Designing a nanobody against a Dokdonia carboxypeptidase family protein

The most distinctive residue at this site is a leucine at the edge of a strand, an oily side chain that three residues from a single binder loop lean on at once. A short loop follows it, offering an asparagine and a serine, so the binder meets a greasy patch and a polar rim side by side. The target is a carboxypeptidase family protein from an unclassified Dokdonia, and the sequence used may be only one of its domains. Both the structures and the binding outcomes described here were computed, not measured in a laboratory.

Target sequence: MKYLLYTIFFSLFISCSSDDGGEVADDVVCTTSVEPSFRITVRDAVDNSLLEGVTVTALENSFSAILALESPGVYIGPNERTGTYILSIEKVGYQTVTITEPQIVTLTENRCHVATIESTYQLEVN

Starting nanobody: EVQLVESGGGLVQPGGSLRLSCAASGYSVSDLFMGWYRQAPGKGREFVAAIFGNGITLYADSVKGRFTISRDNSKNTVYLQMNSLRAEDTAVYYCAALDMGPRPTYYWGQGTQVTVSS

In silico complex, binder last:
């Protein structure tokens, strides 16, 4: 009795989803990839060399994440997180850069993944 | 409506100290980004310090170690303690709040003048 009523609820949800067709969302297949919200390249302001040992921090209200190194001078993350962010870019021996213009991470058009924000920033030596 | 009112500016000698206050209304200083910016004559507005809802603070490199941002939630007020002041700190100081919604918006105070002169 309980399982029959519960099964009917699930069946109604699925079968009542209007098989009218024409819904584009029914045709969308998302990849299983994990996309970073940011891919940030950091360079020296004078010689444009890629900088390692950089701490890149993404901040939104109570959330914070330090971006992970993807390749020399390239920092990524957080994974698949939309939001509005302030970025902090720090390296010993360099002047800290704080990106106070809000960085807005949204979904791709098919809503499968975040639309990764790719940016390059330059740091000046102290 | 969000209103931010700065106070505590003034004239001070090099090496002196000032404490700026930003009283907020229509906005909770404990929930979102609160920050200080400054604008010297003939220059653009530059970031000074910020405090986030999680208590993380950020500082411009030029003020790190000399300035301290803090907040008092009971007074809905953010402070900037400025020590070891230098001539280059002379500017109008603005309090800012950032609404980090889908259409992010900065709210600004009217500013308070800080003048550091010997």
């Amino acid at each position: 009795m309980k399982y029959l009523l519960y099964t009917i609820f699930f069946s109604l949800f699925i079968s009542c989803s209007s098989d009218d067709g024409g819904e584009v969302a029914d045709d969308v297949v998302c990849t299983t990839s994990v996309e970073p919200s940011f891919r940030i390249t950091v360079r020296d302001a004078v010689d444009n060399s890629l900088l390692e040992g950089v701490t890149v921090t993404a901040l939104e209200n109570s959330f914070s994440a330090i971006l992970a190194l993807e390749s020399p001078g390239v920092y990524i993350g957080p994974n698949e997180r939309t939001g509005t962010y302030i970025l902090s870019i720090e390296k010993v021996g360099y002047q800290t850069v704080t990106i106070t213009e809000p960085q807005i991470v949204t979904l791709t058009e098919n809503r499968c993944h975040v639309a990764t924000i790719e940016s390059t920033y330059q740091l000046e030596v102290n | 409506e969000v209103q931010l009112v700065e106070s505590g500016g003034g004239l001070v000698q090099p090496g002196g100290s000032l404490r700026l206050s930003c009283a907020a209304s229509g906005y909770s200083v404990s929930d979102l980004f609160m920050g200080w910016y400054r604008q010297a004559p003939g220059k653009g507005r530059e970031f000074v310090a910020a405090i986030f809802g999680n208590g993380i603070t950020l500082y411009a490199d030029s003020v790190k170690g000399r300035f301290t941002i803090s907040r008092d939630n009971s007074k809905n007020t953010v402070y900037l303690q400025m020590n070891s002041l230098r001539a280059e700190d002379t500017a109008v100081y603005y309090c800012a709040a950032l609404d980090m919604g889908p259409r992010p918006t900065y709210y600004w105070g009217q500013g308070t003048q800080v003048t550091v002169s010997s």

Residues are numbered in order along each chain, so the nanobody numbers are not those of a standard antibody scheme. The leucine is the target's L59, and the binder's F52, I56 and L58, all in CDR2, sat against it in the starting model. Next to them, the side chain of binder N54 hydrogen-bonded to the backbone of the target's S62. From CDR3, L98 rested on the target's I86 and P102, M100 covered E60, N61 and T84, and P104 lay against T84, P102 and I104. The side chain of Y106 hydrogen-bonded to the backbone of the target's T100. Framework residues Y37 and F47 added contacts around T98 and T100. Each round below changed the best sequence so far, called the parent sequence.

The first round made two CDR3 mutations, P102I and Y106Q. Together they were predicted to be strongly harmful, and the parent sequence was kept. The binder's own P102 had no lasting contact with the target, while Y106 held the T100 backbone and lay against the target's P102. The model could not place the variant with confidence, so no new contacts can be read. Glutamine can still hydrogen-bond but has no aromatic ring, which may be part of the loss.

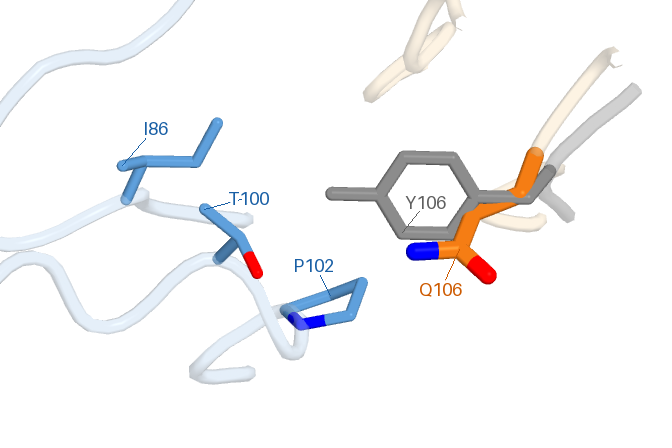
Close-up of Y106Q near the target's I86, T100 and P102, with the old side chain in gray, the new one in orange and the target's residues in blue. Each close-up shows one of several predicted models, with close polar atoms joined by dashes; the text goes by what most predictions agree on, which may be fewer bonds.

The second round combined F52S and N54Y in CDR2 with M100Q and P104Y in CDR3. The modelled interface deteriorated badly, and the parent sequence stayed in place. F52 had covered the target's L59 and I86, and N54 had held S62. M100 had touched E60, N61 and T84, with its backbone also hydrogen-bonded to T84. The new arrangement was too uncertain to interpret. Swapping F52 for a small, polar serine probably gave up oily contact, though four changes at once leave the blame shared.

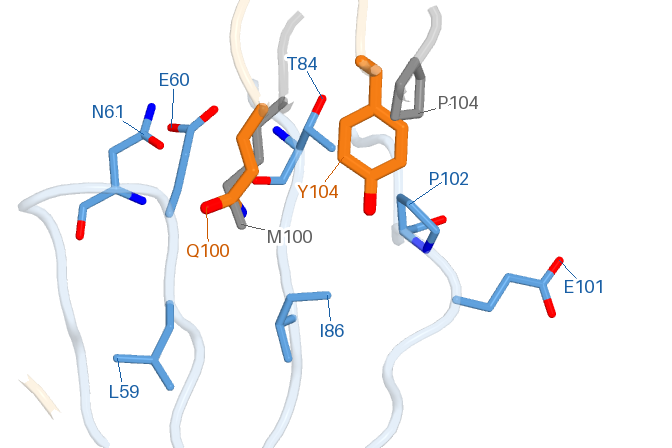
Close-up of P104Y and M100Q, laid onto the earlier design's pose, with the target's L59, E60, N61, T84, I86, E101 and P102.

Next came L58I in CDR2 with M100S in CDR3. This pair was much less likely to bind, by the model, so the parent sequence carried on unchanged. L58 had rested on the target's L59 and S88, and M100 on E60, N61 and T84. No trustworthy position emerged for the variant. Serine is far shorter than methionine and may have left the middle of the site underfilled, but the L58I change cannot be cleared.

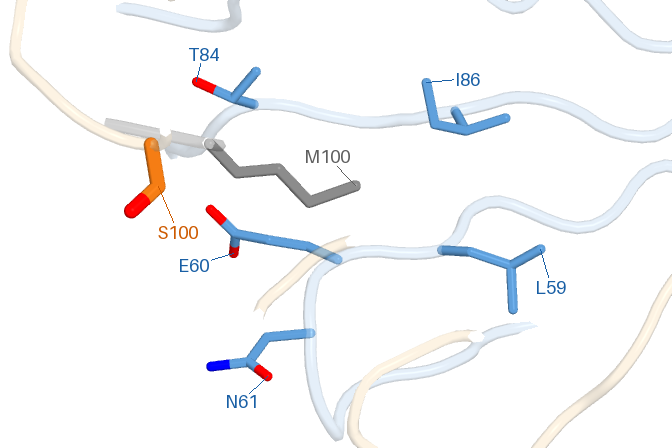
Close-up of M100S with the target's L59, E60, N61, T84 and I86.

The following round paired V29I in CDR1 with I56F in CDR2. It was predicted to be beneficial, by a plain margin, and the double mutant became the new parent sequence. Residue 29 had no lasting contact with the target before or after. Residue 56 sat against the target's L59 in both versions. The listed contacts therefore do not explain the gain. The broader aromatic face of phenylalanine may suit the leucine better, but the two mutations were not tested apart.

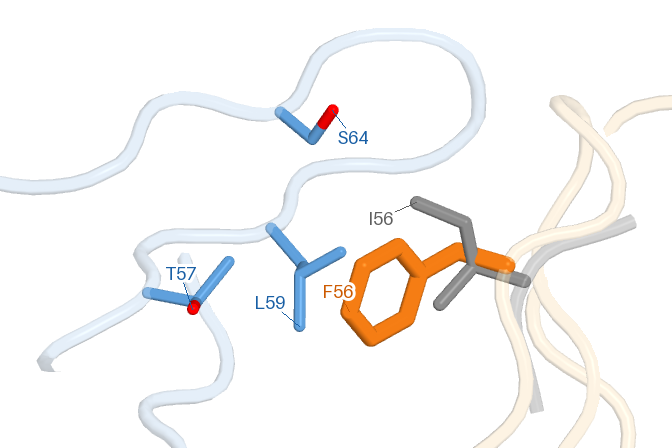
Close-up of I56F with the target's T57, L59 and S64.

Working from that parent, the next round introduced F33D in CDR1, G53F and F56Y in CDR2, and Y106S in CDR3. The set underperformed in silico by a wide margin and was dropped. In the parent, the backbone of F33 hydrogen-bonded to the target's N61 while its ring lay on I86. G53 paired backbone to backbone with N61. The model gave no dependable placement for the variant. A charged aspartate is a poor replacement for a ring resting on isoleucine, which may have contributed.

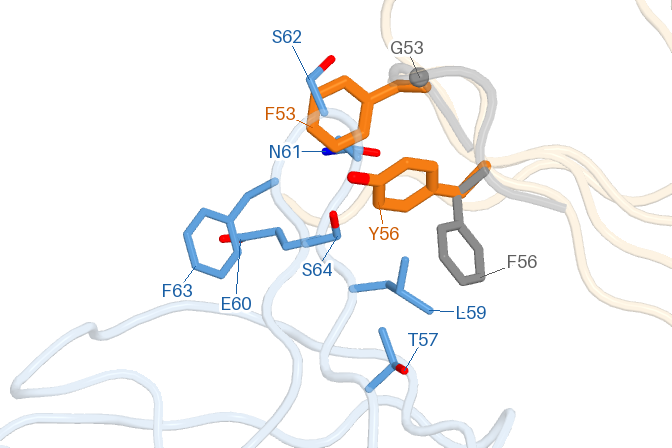
Close-up of G53F and F56Y, laid onto the earlier design's pose, with the target's T57, L59, E60, N61, S62, F63 and S64.

Four milder-looking swaps followed: S28A and D31S in CDR1, G53S in CDR2 and M100L in CDR3. They were predicted to be highly deleterious together, and the parent sequence was retained. S28 had no lasting contact, and D31 only brushed the target's N61 and S62. G53 and M100 were more deeply involved, the first through its backbone pairing with N61, the second across E60, N61, T84 and I86. With the variant's position unresolved, the contacts do not show which swap mattered.

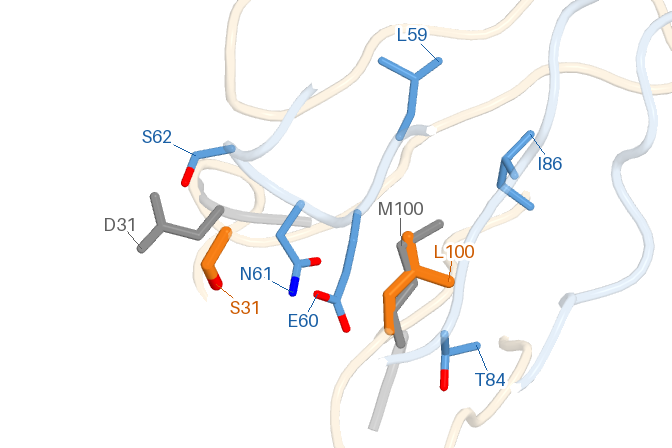
Close-up of M100L and D31S with the target's L59, E60, N61, S62, T84 and I86.

The next round tried L58V with M100Y. By the model, the result was far less likely to bind, and nothing was carried forward. L58 had been leaning on the target's L59 and S88, with M100 spread over E60, N61, T84 and I86. The prediction did not settle on a pose for the pair. Valine is smaller than leucine and tyrosine bulkier than methionine, so a changed fit is a reasonable suspicion, but no more than that.

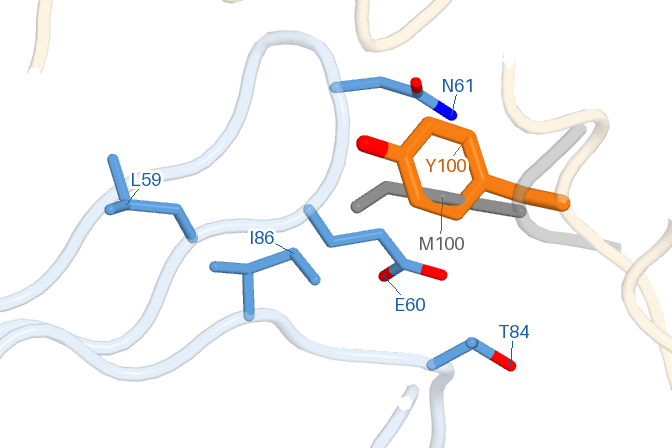
Close-up of M100Y, laid onto the earlier design's pose, with the target's L59, E60, N61, T84 and I86.

Then F56W and L58T in CDR2 were joined to L98M and M100Q in CDR3. The modelled interface again deteriorated sharply, leaving the parent sequence in charge. F56 and L58 had both covered the target's L59, while L98 had rested on I86 and P102. The replacement contacts could not be read with any confidence. Threonine and glutamine both bring polarity to positions that had met oily residues, a plausible cost, although the tryptophan and methionine changes were made at the same time.

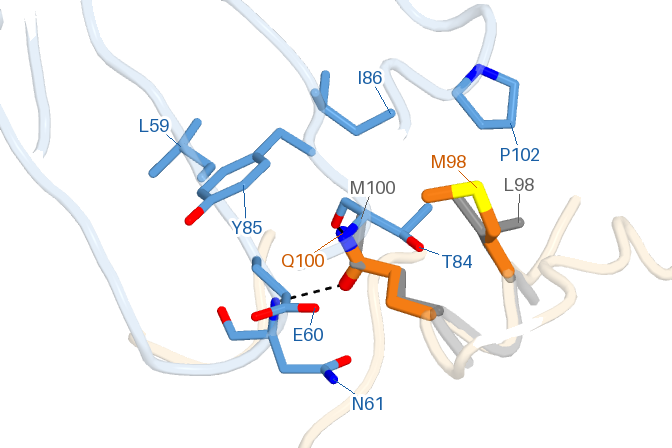
Close-up of M100Q and L98M with the target's L59, E60, N61, T84, Y85, I86 and P102.

D31S in CDR1 and F52L in CDR2 were tested next. The pair was predicted to be severely harmful and was not kept, but this time the new contacts were visible. The backbone of S31 gained a hydrogen bond to the target's N61. F52 had covered L59, N61 and I86, whereas L52 held only L59. Elsewhere, G53 lost its backbone pairing with N61, L58 left S88 and M100 left N61. Losing the broad phenylalanine ring may have loosened this area, though D31S changed alongside it.

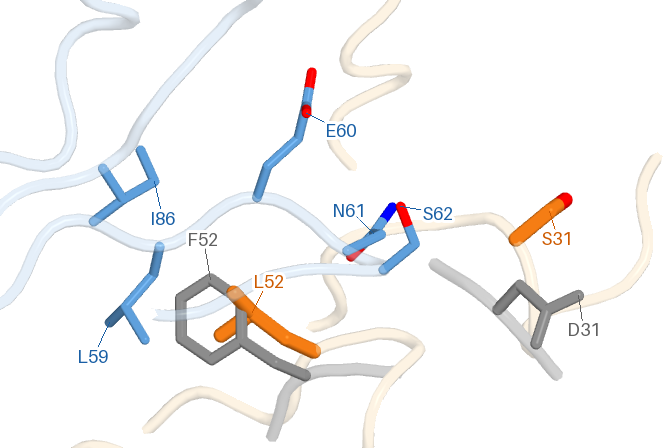
Close-up of F52L and D31S with the target's L59, E60, N61, S62 and I86.

The next set was F52Y, N54D and L58E in CDR2, plus Y106D in CDR3. It trailed the parent sequence heavily in silico and was set aside. N54 had been busy in the parent, pairing its backbone with the target's N61, resting on S62 and hydrogen-bonding to S64. L58 had sat on L59 and S88. The variant's placement was too doubtful to compare. Glutamate's negative charge is badly matched to an oily leucine, one likely problem among four changes.

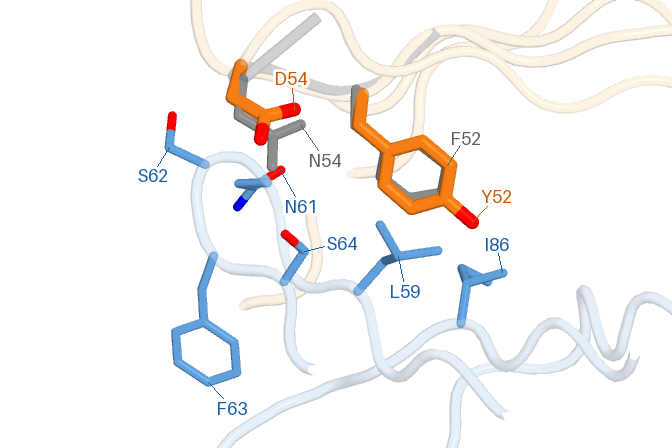
Close-up of F52Y and N54D, laid onto the earlier design's pose, with the target's L59, N61, S62, F63, S64 and I86.

D31Y, G53E, L98N and M100L made up the following round. They were predicted to be strongly deleterious, and the parent sequence remained. The contacts had shifted: the backbone of Y31 now hydrogen-bonded to the target's K2, and E53 touched N61 without the backbone pairing that G53 had made. N98 only grazed P102, where L98 had rested on both I86 and P102. L100 kept T84 and I86 and reached P102, but gave up E60 and N61. Polar asparagine probably suited the oily I86 poorly, without accounting for the whole loss.

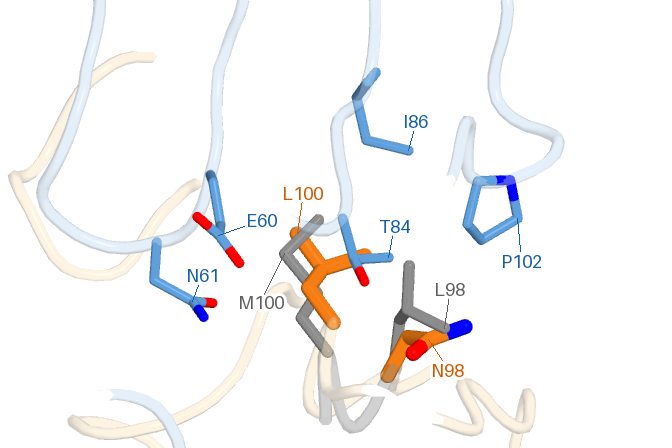
Close-up of M100L and L98N, with the old binder laid onto the new pose, near the target's E60, N61, T84, I86 and P102.

Two CDR2 mutations came next, G53I and L58Y. The combination was much less likely to bind, by the model, and the parent sequence held. G53 had paired its backbone with the target's N61, and L58 had leaned on L59 and S88. No reliable pose was returned for the variant. Both replacements are larger than the residues they displaced, so crowding is possible, but which one did more harm is unknown.

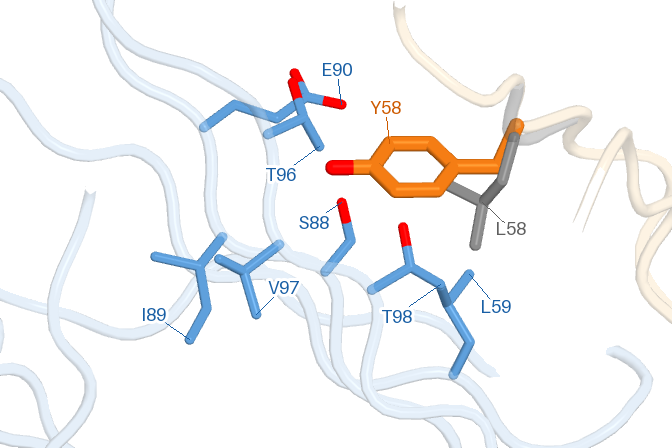
Close-up of L58Y, laid onto the earlier design's pose, with the target's L59, S88, I89, E90, T96, V97 and T98.

The next round changed D31S, L32F and F33V in CDR1 and T105E in CDR3. It outperformed the parent sequence in silico, plainly though not hugely, and all four mutations were carried forward. S31 and F32 still only skimmed the target's N61, and E105, like T105, had no lasting contact. V33 lost the backbone hydrogen bond to N61 and the contact with I86, but rested on N61. Around it, the backbones of S30 and G53 each gained a hydrogen bond to N61, and F52 reached E60, while M100 left N61. Those added polar links may explain the gain, which belongs to the group and not to any one mutation.

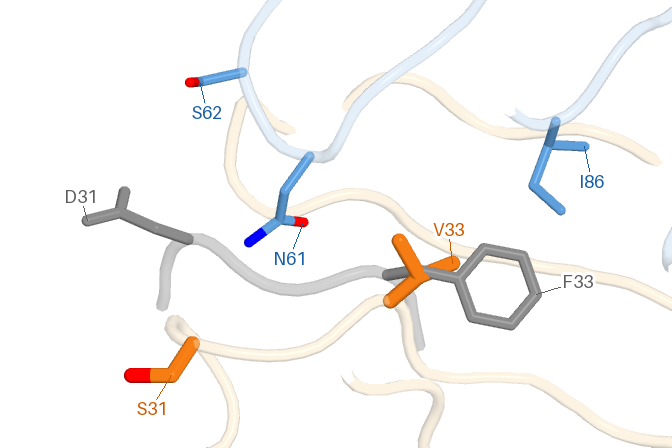
Close-up of F33V and D31S with the target's N61, S62 and I86.

From this new parent, F52D, G53F and N54S in CDR2 were combined with Y106N in CDR3. The modelled interface worsened greatly, and the group was rejected. F52 had been covering the target's L59, E60, N61 and I86, and the side chain of Y106 had been bonded to the backbone of T100. The variant could not be positioned convincingly. Aspartate puts a charge where an aromatic ring had met oily residues, which probably hurt, with three other changes in play.

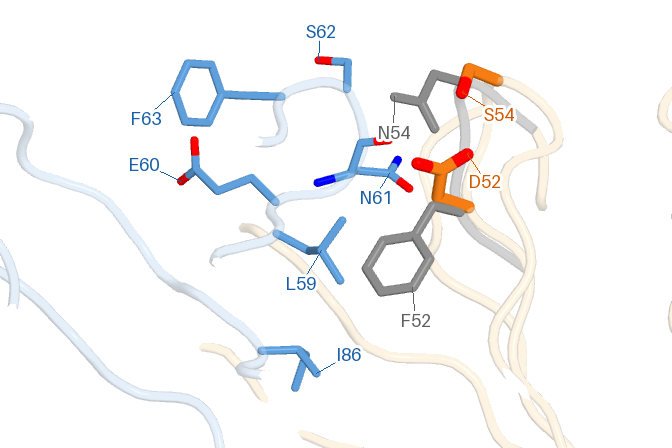
Close-up of F52D and N54S, laid onto the earlier design's pose, with the target's L59, E60, N61, S62, F63 and I86.

F56M in CDR2 and G101Y in CDR3 were tried together. They were predicted to be very harmful, so the parent sequence was unchanged. M56 still sat on the target's L59, as F56 had. At position 101 the difference was clearer: the backbone of G101 had hydrogen-bonded to T84, and Y101 had no lasting contact. Losing that bond is the likeliest visible cause, but methionine also lacks an aromatic ring, and the two effects were not separated.

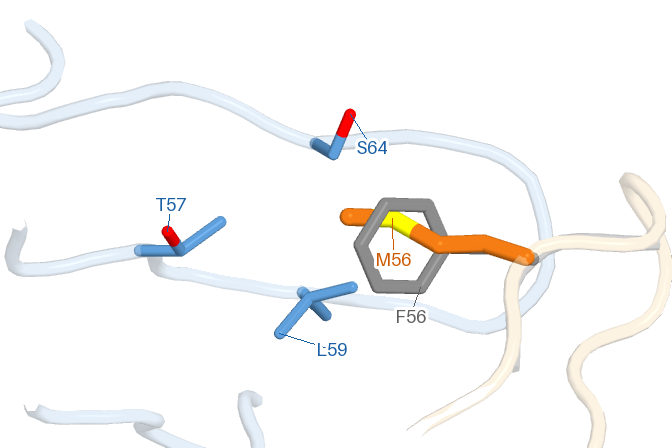
Close-up of F56M with the target's T57, L59 and S64.

The next pair was S31N in CDR1 and L98V in CDR3. It fell far behind the parent sequence in the predictions and was discarded. S31 had only skimmed the target's N61, whereas L98 had rested firmly on I86 and P102. The model left the new binding position unclear. Valine is oily like leucine but smaller, so it may have filled this spot less well. The asparagine change cannot be ruled out.

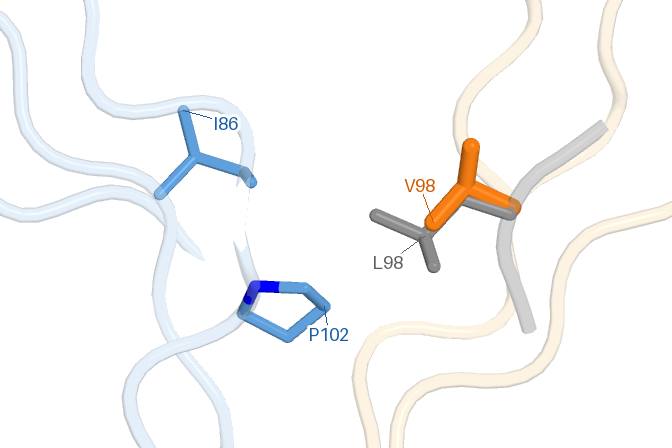
Close-up of L98V, laid onto the earlier design's pose, with the target's I86 and P102.

N54G and F56S in CDR2 were then joined by L98G and G101A in CDR3. This set was predicted to be profoundly deleterious, and the parent sequence was kept. N54 had contacted the target's N61 and S62, F56 had covered L59, and L98 had covered I86 and P102. The result gave no pose worth interpreting. Three of the four swaps cut side chains down, and the lost contact surface is a sensible, if unproven, explanation.

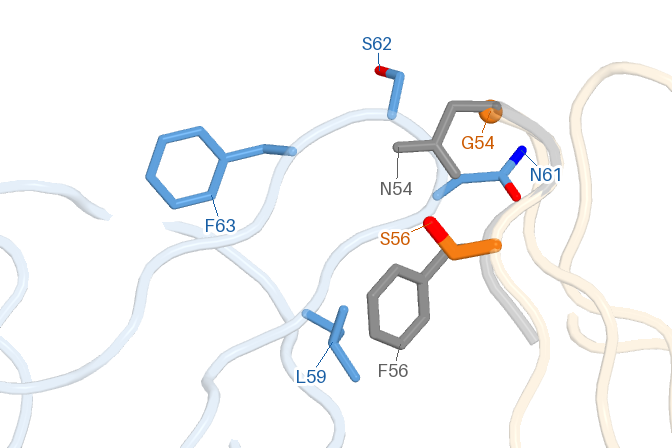
Close-up of N54G and F56S, laid onto the earlier design's pose, with the target's L59, N61, S62 and F63.

Another round paired L58F in CDR2 with L98Q in CDR3. It was far less likely to bind, by the model, and the parent sequence stood. L58 had sat against the target's L59 and S88, and L98 against I86 and P102. Again the variant had no placement that could be trusted. Glutamine's polar end is a weak match for isoleucine and proline, though the larger ring at position 58 may have mattered as well.

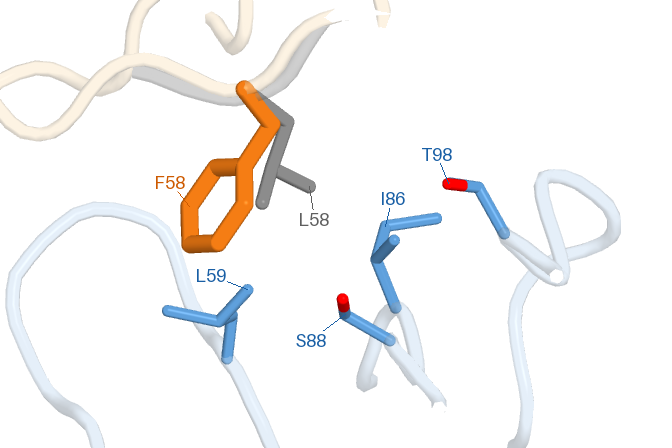
Close-up of L58F, laid onto the earlier design's pose, with the target's L59, I86, S88 and T98.

The best design overall was therefore the one that joined V29I and I56F with D31S, L32F, F33V and T105E. It was predicted to be far better than the starting nanobody, with a confidently modelled interface.

Best design: EVQLVESGGGLVQPGGSLRLSCAASGYSISSFVMGWYRQAPGKGREFVAAIFGNGFTLYADSVKGRFTISRDNSKNTVYLQMNSLRAEDTAVYYCAALDMGPRPEYYWGQGTQVTVSS

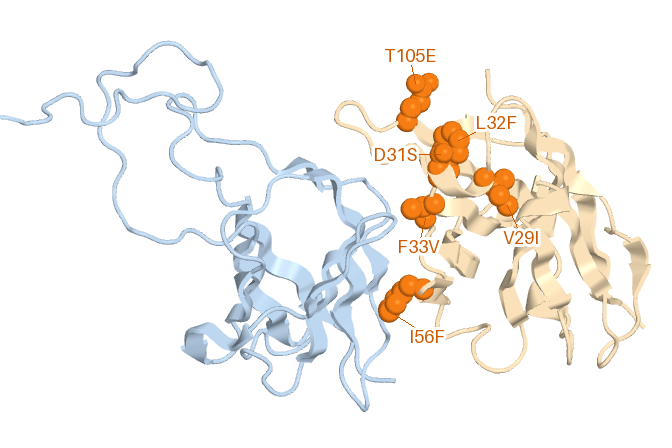
The whole final complex, with the target in pale blue, the binder in pale orange and the side chains that differ from the start as orange spheres.

What does this target want from a binder? The predictions favor an oily cover over the target's L59 and I86, built from F52, F56 and L58 in CDR2 and L98 and M100 in CDR3. Phenylalanine is the best-supported choice at 56, although it arrived with V29I, and the tyrosine, tryptophan, methionine and serine versions were all tested in company. At 52, 58, 98 and 100, every replacement tried sat in a losing combination, including oily ones such as L58I, L98V and M100L. Being oily is evidently no guarantee, and keeping the original residues is the safer bet.

The polar rim asks for something different. The target's N61 is met largely by the binder's backbone at S30, G53 and N54, so the predictions favor leaving G53 as glycine and N54 as asparagine. G101, whose backbone bonds to T84, also looks best left alone, as does Y106, which combines an aromatic ring with a side-chain hydrogen bond to the T100 backbone. P104 fits against T84, P102 and I104, and its one replacement, tyrosine, came in a losing group.

CDR1 appears more forgiving. D31S featured in losing sets and in a winning one, so it is at least tolerated in the right setting, and F33V was accepted in that same winning set. What the predictions advise against is charge or added polarity facing L59 and I86, bulk at G53, and several changes to the central contacts at once. Since no mutation was tested alone, each of these lessons is a strong hint, not a settled rule.